Reading a nanobody interface on a DUF4440 protein

The target is a DUF4440 domain-containing protein from Pseudomonadota: MPRHRDVIPAMSLSPLEIDELTRLEEAMWSEASRYDAAFQERRFADDFFEFGRSGRTYARAQAILPESAREVIRARLPLDALAFRRLDTHTIQVTYNSHVEYEGVVEHARRSSLWTWTEGAWVMRFHQGTPYEP

The starting binder is a nanobody (VHH): QVQLQESGGGLVQPGGSLRLSCSASGSTSSIRRMGWYRQALGKQRELVANIRRDGITNYIDSVKGRFTISRDNAKNMVYLQMNSLKPEDTAVYFCNALDFFGGPFDPPEDYWGQGTQVTVSS

Folding the sequences together gives this model.
């Protein structure tokens, strides 16, 4: 956390922005929205990419999942330690901890998403997961 | 990147036994499910058995009671003990690993071994 940057006034986050970005980030962790074709097309920026918690890199084309790839998402909601940091007029960083269960194993990761206000909508431009042990 | 290497195939008489082994190497911490598929000449590849990291197993009906799948998570190994082998079990056996950990930002990936031949004939 770059605390030294706090001596320069930061642009505030509106409650509406917080509510909307909370909804959008949590929608990424919900089976119904995550696999919805319109949701995926609207919410991943054209140049989206991510570093998965596995260490692999995924581009937008890989992040958009077909219906045949649908999986139950056993994620703890609401997202733990959800926090917001405005980086500029059009860019907000969302950070949190993910808790996902798959076949009897719980996976924990620190998550960072960059959302940008682009052509009248919030789109995810970047996501990163980093595994950790609680 | 996960690489899978099978071993233990061979020629055996009906009623005999074989033990297949598969080792996983590379980025193995994300492997959740491992298993065995088989492909007989002229047929499509079919599931034989799989096993989750927590040890829960699944078998196709034709091998239940004869085949046992097990895994060693510390060594990243999966095994298929095949008893009471029949000519219909003749196939190339492929090790499979599913590299999916239930998160929406790591798409599921399957990895496959090169296969090991099992031949059951008198």

Residues are numbered sequentially along each chain, without an antibody numbering scheme. Every structure here is computed, and every effect comes from comparing modelled interfaces rather than from measurement.

The site combines a largely nonpolar patch with charged surroundings. From the binder's CDR3 loop, P104 and F105 rest on the target's helical M28 and W29, while D106 and P107 lie against its strand residue Y58. Binder D99 pairs with target R56. Nearby, binder R32 forms a salt bridge with target E107, and binder R33 and R52 both pair with target E103.

Each variant is made from, and compared with, the best design so far, called the parent sequence. All mutations are in the binder.

Would L98→V with F105→V be expected to strengthen the binder's grip? Prediction: no, the grip weakens, and the parent sequence stays. In CDR3, position 98 loses its marginal contact with target Y102. Valine at 105 leaves target M28, W29, M124 and H127 for F44, F48, Y58 and A63. That exchange may be unfavorable, but the two mutations cannot be separated.

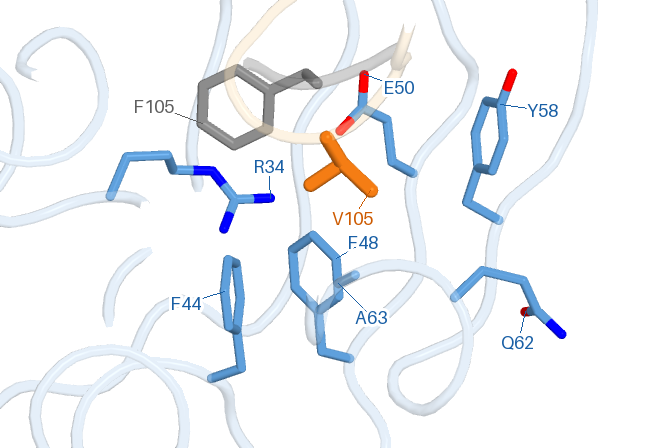
F105→V near target F44, F48, E50 and Y58, with the old side chain gray, the new one orange and target residues blue, as in all close-ups. The close-ups each come from a single predicted structure, whose polar contacts are dashed; the discussion ignores those that don't recur across predictions.

Is F105→Y with P107→I a predicted gain in affinity? Prediction: no, affinity is about unchanged, and neither is kept. The tyrosine hydroxyl adds hydrogen bonds to target E25 and H127, and isoleucine trades target Y58 for R34, Y35 and L65. However, the binder shifts and its P104 leaves target M28 and W29, perhaps cancelling the gains.

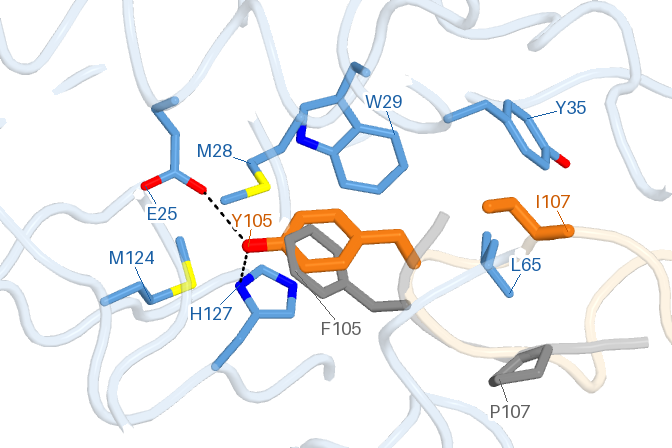
F105→Y and P107→I with target E25, M28, W29, Y35, L65 and H127.

What happens to binding when the nanobody carries D54→Y and F100→L? Prediction: binding probably deteriorates, so both are dropped. In the parent sequence, D54 in CDR2 only brushes target E103 and G104, while F100 lies against target Y102. Losing that aromatic pairing could matter, but the variant has no reliable placement from which to judge.

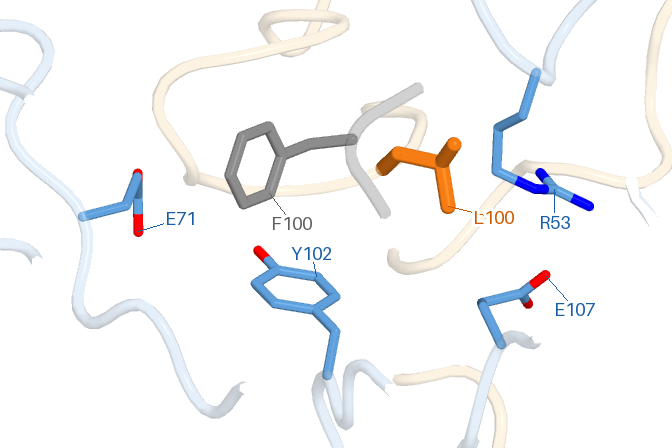
F100→L laid onto the parent pose, near target R53, Y102 and E107.

How would you characterise the impact of F101→H, G103→F and P107→W on the bound state? Prediction: it is essentially unaltered, and the parent sequence remains. Histidine moves from target R53 to S54, phenylalanine reaches target Y35, L65 and E71, and the tryptophan's backbone bonds to target R56 and Y58. Binder P104 loses target M28, and the added bulk brings no evident net benefit.

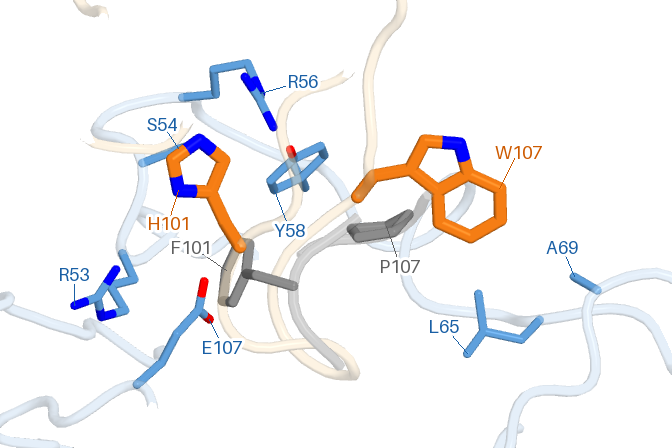
P107→W and F101→H with target R53, S54, R56, Y58 and L65.

What do R33→K, G102→L and P104→F do to binding? Prediction: they impair it greatly and are discarded. The model finds no convincing complex. These mutations alter the CDR1 side chain paired with target E103, enlarge a flexible glycine, and remove the proline seated against target M28, W29, R34 and I73. Any of these could be responsible.

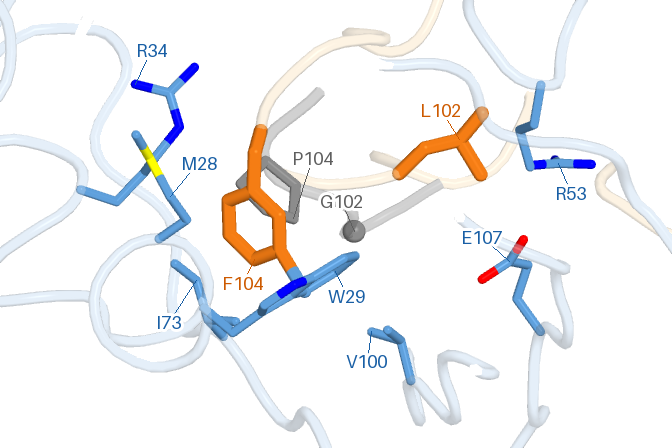
P104→F and G102→L with target M28, W29, R34, I73 and V100.

Would R33→Y with G102→L tighten the modelled grip? Prediction: no, it loosens, and neither is retained. Tyrosine cannot form the salt bridge to target E103, and leucine may crowd a spot where glycine just grazes target V100 and Y102. With the pose again uncertain, both explanations are inferences.

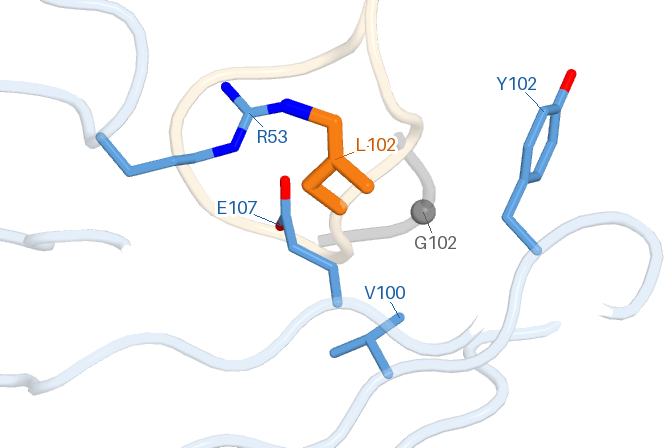
G102→L with target R53, V100, Y102 and E107.

Do P104→I, P107→W and E109→G raise predicted affinity? Prediction: no, they reduce it, leaving the parent sequence in place. No dependable pose emerges. Both prolines lie against the target and probably stiffen CDR3, whereas E109 has only glancing contact with target R56 and Y58. Since P107→W appeared in an earlier neutral combination, suspicion leans toward the other mutations.

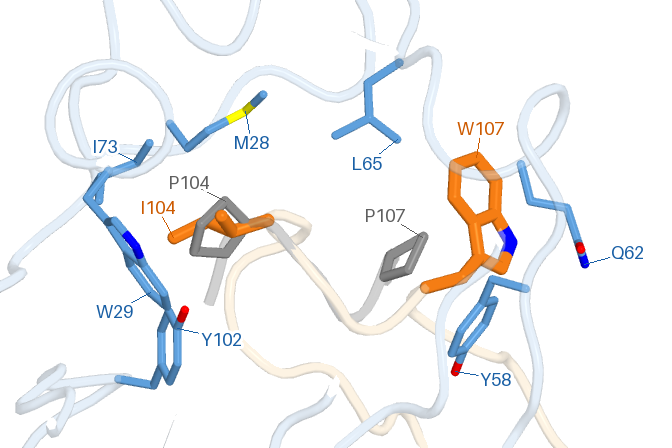
P104→I and P107→W with target M28, W29, Y58, L65 and I73.

What happens to binding with F100→G, F101→P and F105→G? Prediction: binding probably stays level, and the variant is set aside. Position 100 largely lets go of target Y102, while the proline leaves target R53 for I73 and Y102. Glycine at 105 replaces ring packing with a backbone hydrogen bond to target E50. In the shifted pose, binder R32 gains salt bridges to target E71 and E103, which may compensate for the missing rings.

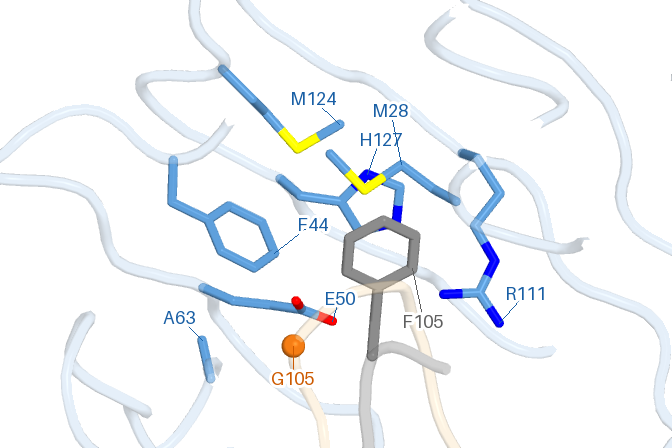
F105→G with target M28, F44, E50, M124 and H127.

How do L98→F and D106→E affect the bound state? Prediction: it is stabilised, and this variant becomes the parent sequence. Position 98 still only skims target Y102. Glutamate, one carbon longer than aspartate, keeps the hydrogen bonds to target R53 and S54, adds one to the S54 backbone, and bonds through its own backbone to target E50. Binder S27 and R33 also gain hydrogen bonds, to target R56 and Y102 respectively. The longer reach plausibly helps, though neither mutation is tested alone.

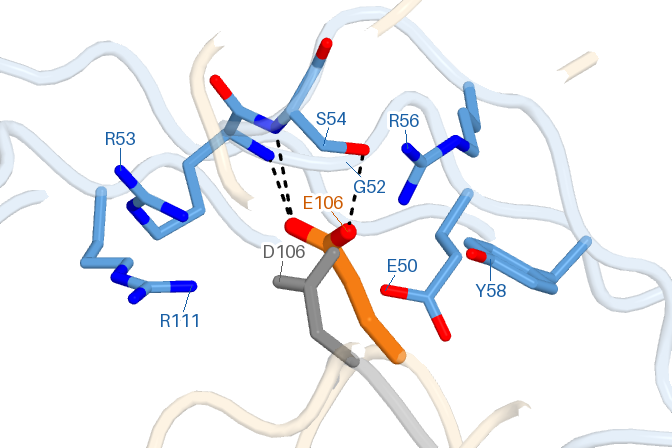
D106→E with target E50, G52, R53, S54, R56 and Y58.

What effect do R33→W and E106→Y have on binding? Prediction: they impair it severely, and both are rejected. Large neutral rings replace the charge paired with target E103 and the carboxylate bonded to the target's R53–S54 loop. Losing both polar anchors may explain why no credible pose is found.

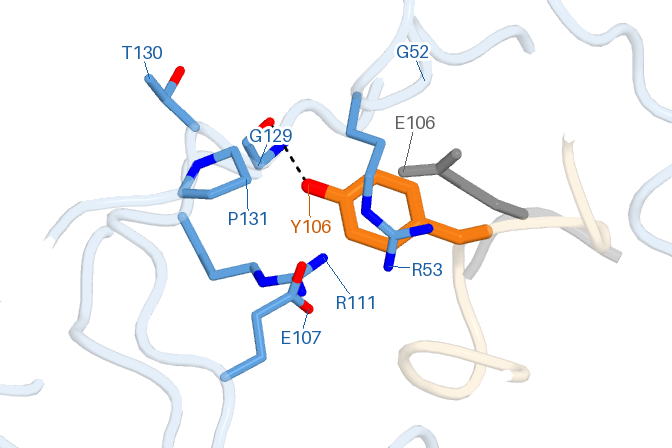
E106→Y with target G52, R53, E107 and R111.

Would F105→W with E106→K be expected to give a firmer grip? Prediction: no, a much weaker one, so the parent sequence stands. Tryptophan may be too large for the space phenylalanine occupies by target M28, W29 and M124. Lysine puts a positive charge near target R53 and R56, and cannot accept glutamate's hydrogen bonds. The model cannot place this variant with confidence.

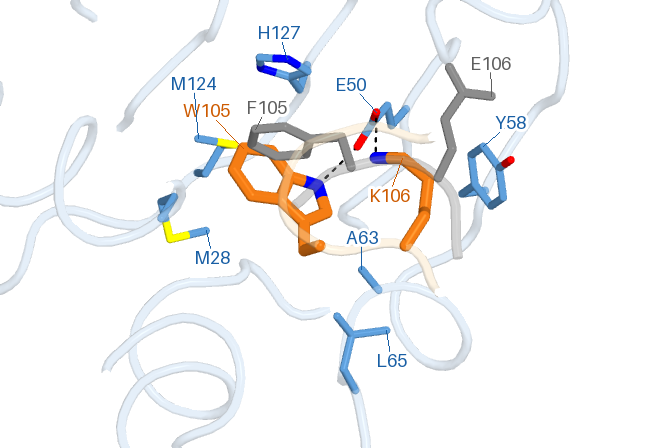
F105→W and E106→K with target M28, E50, Y58, M124 and H127.

Is the combination R33→H, R52→K and F105→W a gain in computed affinity? Prediction: no, affinity falls sharply, and nothing is carried forward. Both arginines engaging target E103 change: histidine is shorter and mostly neutral, and lysine offers fewer hydrogen bond donors. Tryptophan again coincides with an unresolved pose, but shares the blame with its partners.

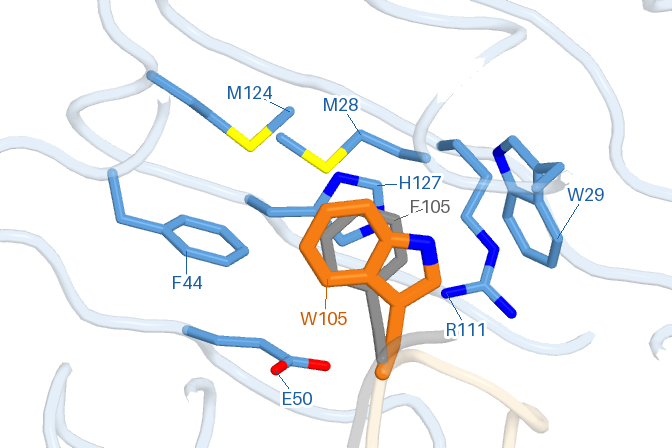
F105→W with target M28, W29, F44, E50, M124 and H127.

What happens to binding when the nanobody carries S30→G, R52→T and F105→G? Prediction: binding probably improves greatly, and this becomes the parent sequence. Position 30 in CDR1 remains peripheral. Threonine still touches target E103 but gives up arginine's salt bridge. Glycine at 105 bonds through its backbone to target E50, and binder P104 now contacts target M124 and H127, the ring's former partners.

As the binder shifts, its Q1 bonds to the backbone of target T57, its S29 backbone to target R56, and its D99 pairs with target R53. Smaller side chains may permit this new seating. F105→G was earlier part of a neutral variant, so the credit belongs to the combination.

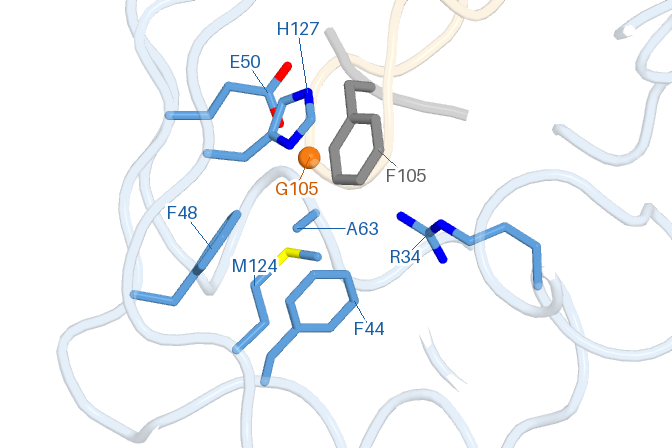
F105→G with target R34, F44, F48, E50, M124 and H127.

What is the impact of S27→D and G105→R on the bound state? Prediction: it is strongly destabilised, and neither is adopted. In the parent sequence, these positions bond through their backbones to target R56 and E50 respectively. The new charges look complementary, yet no trustworthy pose results. Arginine may simply lack room where glycine sits.

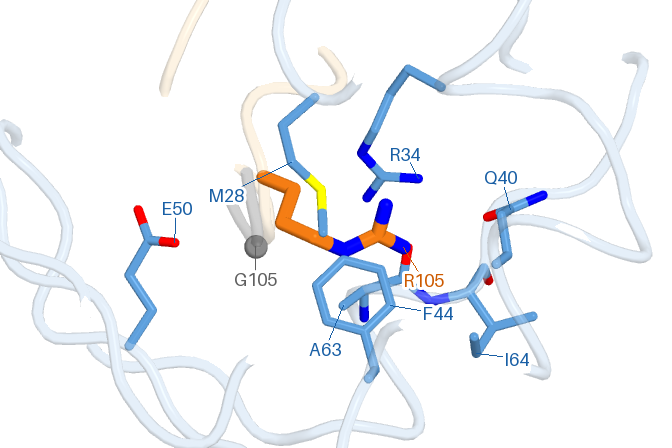
G105→R laid onto the parent pose, near target M28, R34, F44 and E50.

What do T28→Y, F100→W and G102→P do to binding? Prediction: they impair it greatly, and the parent sequence is retained. Position 28 stays at the fringe of target R56. Tryptophan leaves target Y102 and E103 for E71. Proline touches target I73 and V100, but glycine's backbone bond to target R111 disappears. Binder Q1 and S27 also lose contacts along the target's R56–T57 strand, suggesting that the disturbance spreads beyond CDR3.

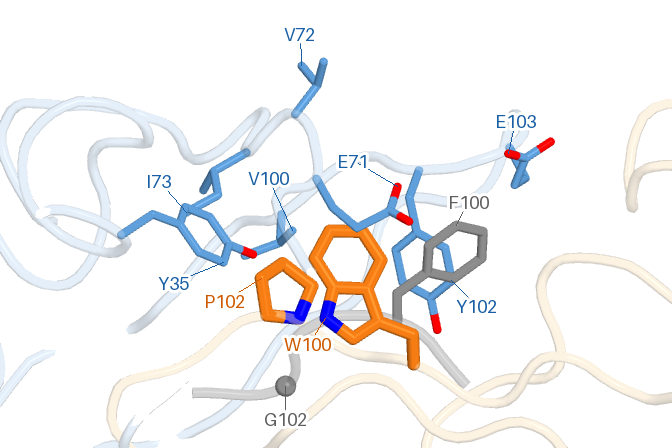
F100→W and G102→P with target E71, I73, V100, Y102 and E103.

The best design carries S30→G, R52→T, L98→F, F105→G and D106→E. It is predicted to bind far better than the start, with moderate confidence in the interface: QVQLQESGGGLVQPGGSLRLSCSASGSTSGIRRMGWYRQALGKQRELVANITRDGITNYIDSVKGRFTISRDNAKNMVYLQMNSLKPEDTAVYFCNAFDFFGGPGEPPEDYWGQGTQVTVSS

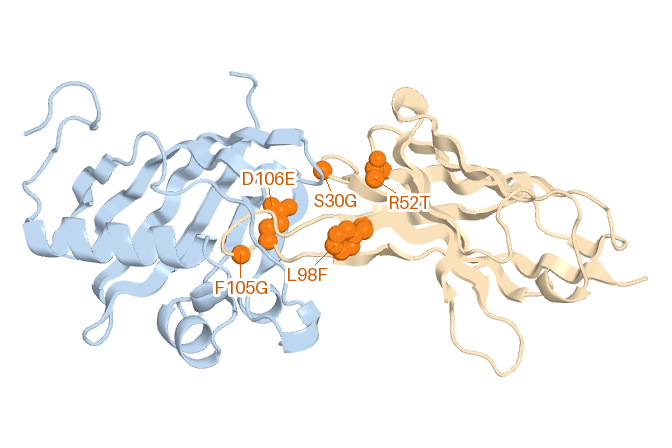
The final complex, with the target pale blue, the binder pale orange and side chains that differ from the start as orange spheres.

What, then, does this target want? The predictions favor acidic binder residues at 99, 106 and 109 facing target R56, with the first two also reaching R53. They favor arginines at binder 32 and 33 for target E107 and E103. For packing, they favor binder P104 on target M28, W29, M124 and H127, F101 on target W29, R34 and I73, F100 on target Y102, and P107 on target Y58 and L65. Glycines at binder 102 and 105 suit close backbone approaches to target R111 and E50, although phenylalanine or tyrosine at 105 is accommodated in other poses.

The predictions argue against replacing binder R33, G102 or P104, against tryptophan or arginine at 105, and against tyrosine or lysine at 106. Each warning comes from combined mutations, so it marks a risk rather than an isolated cause.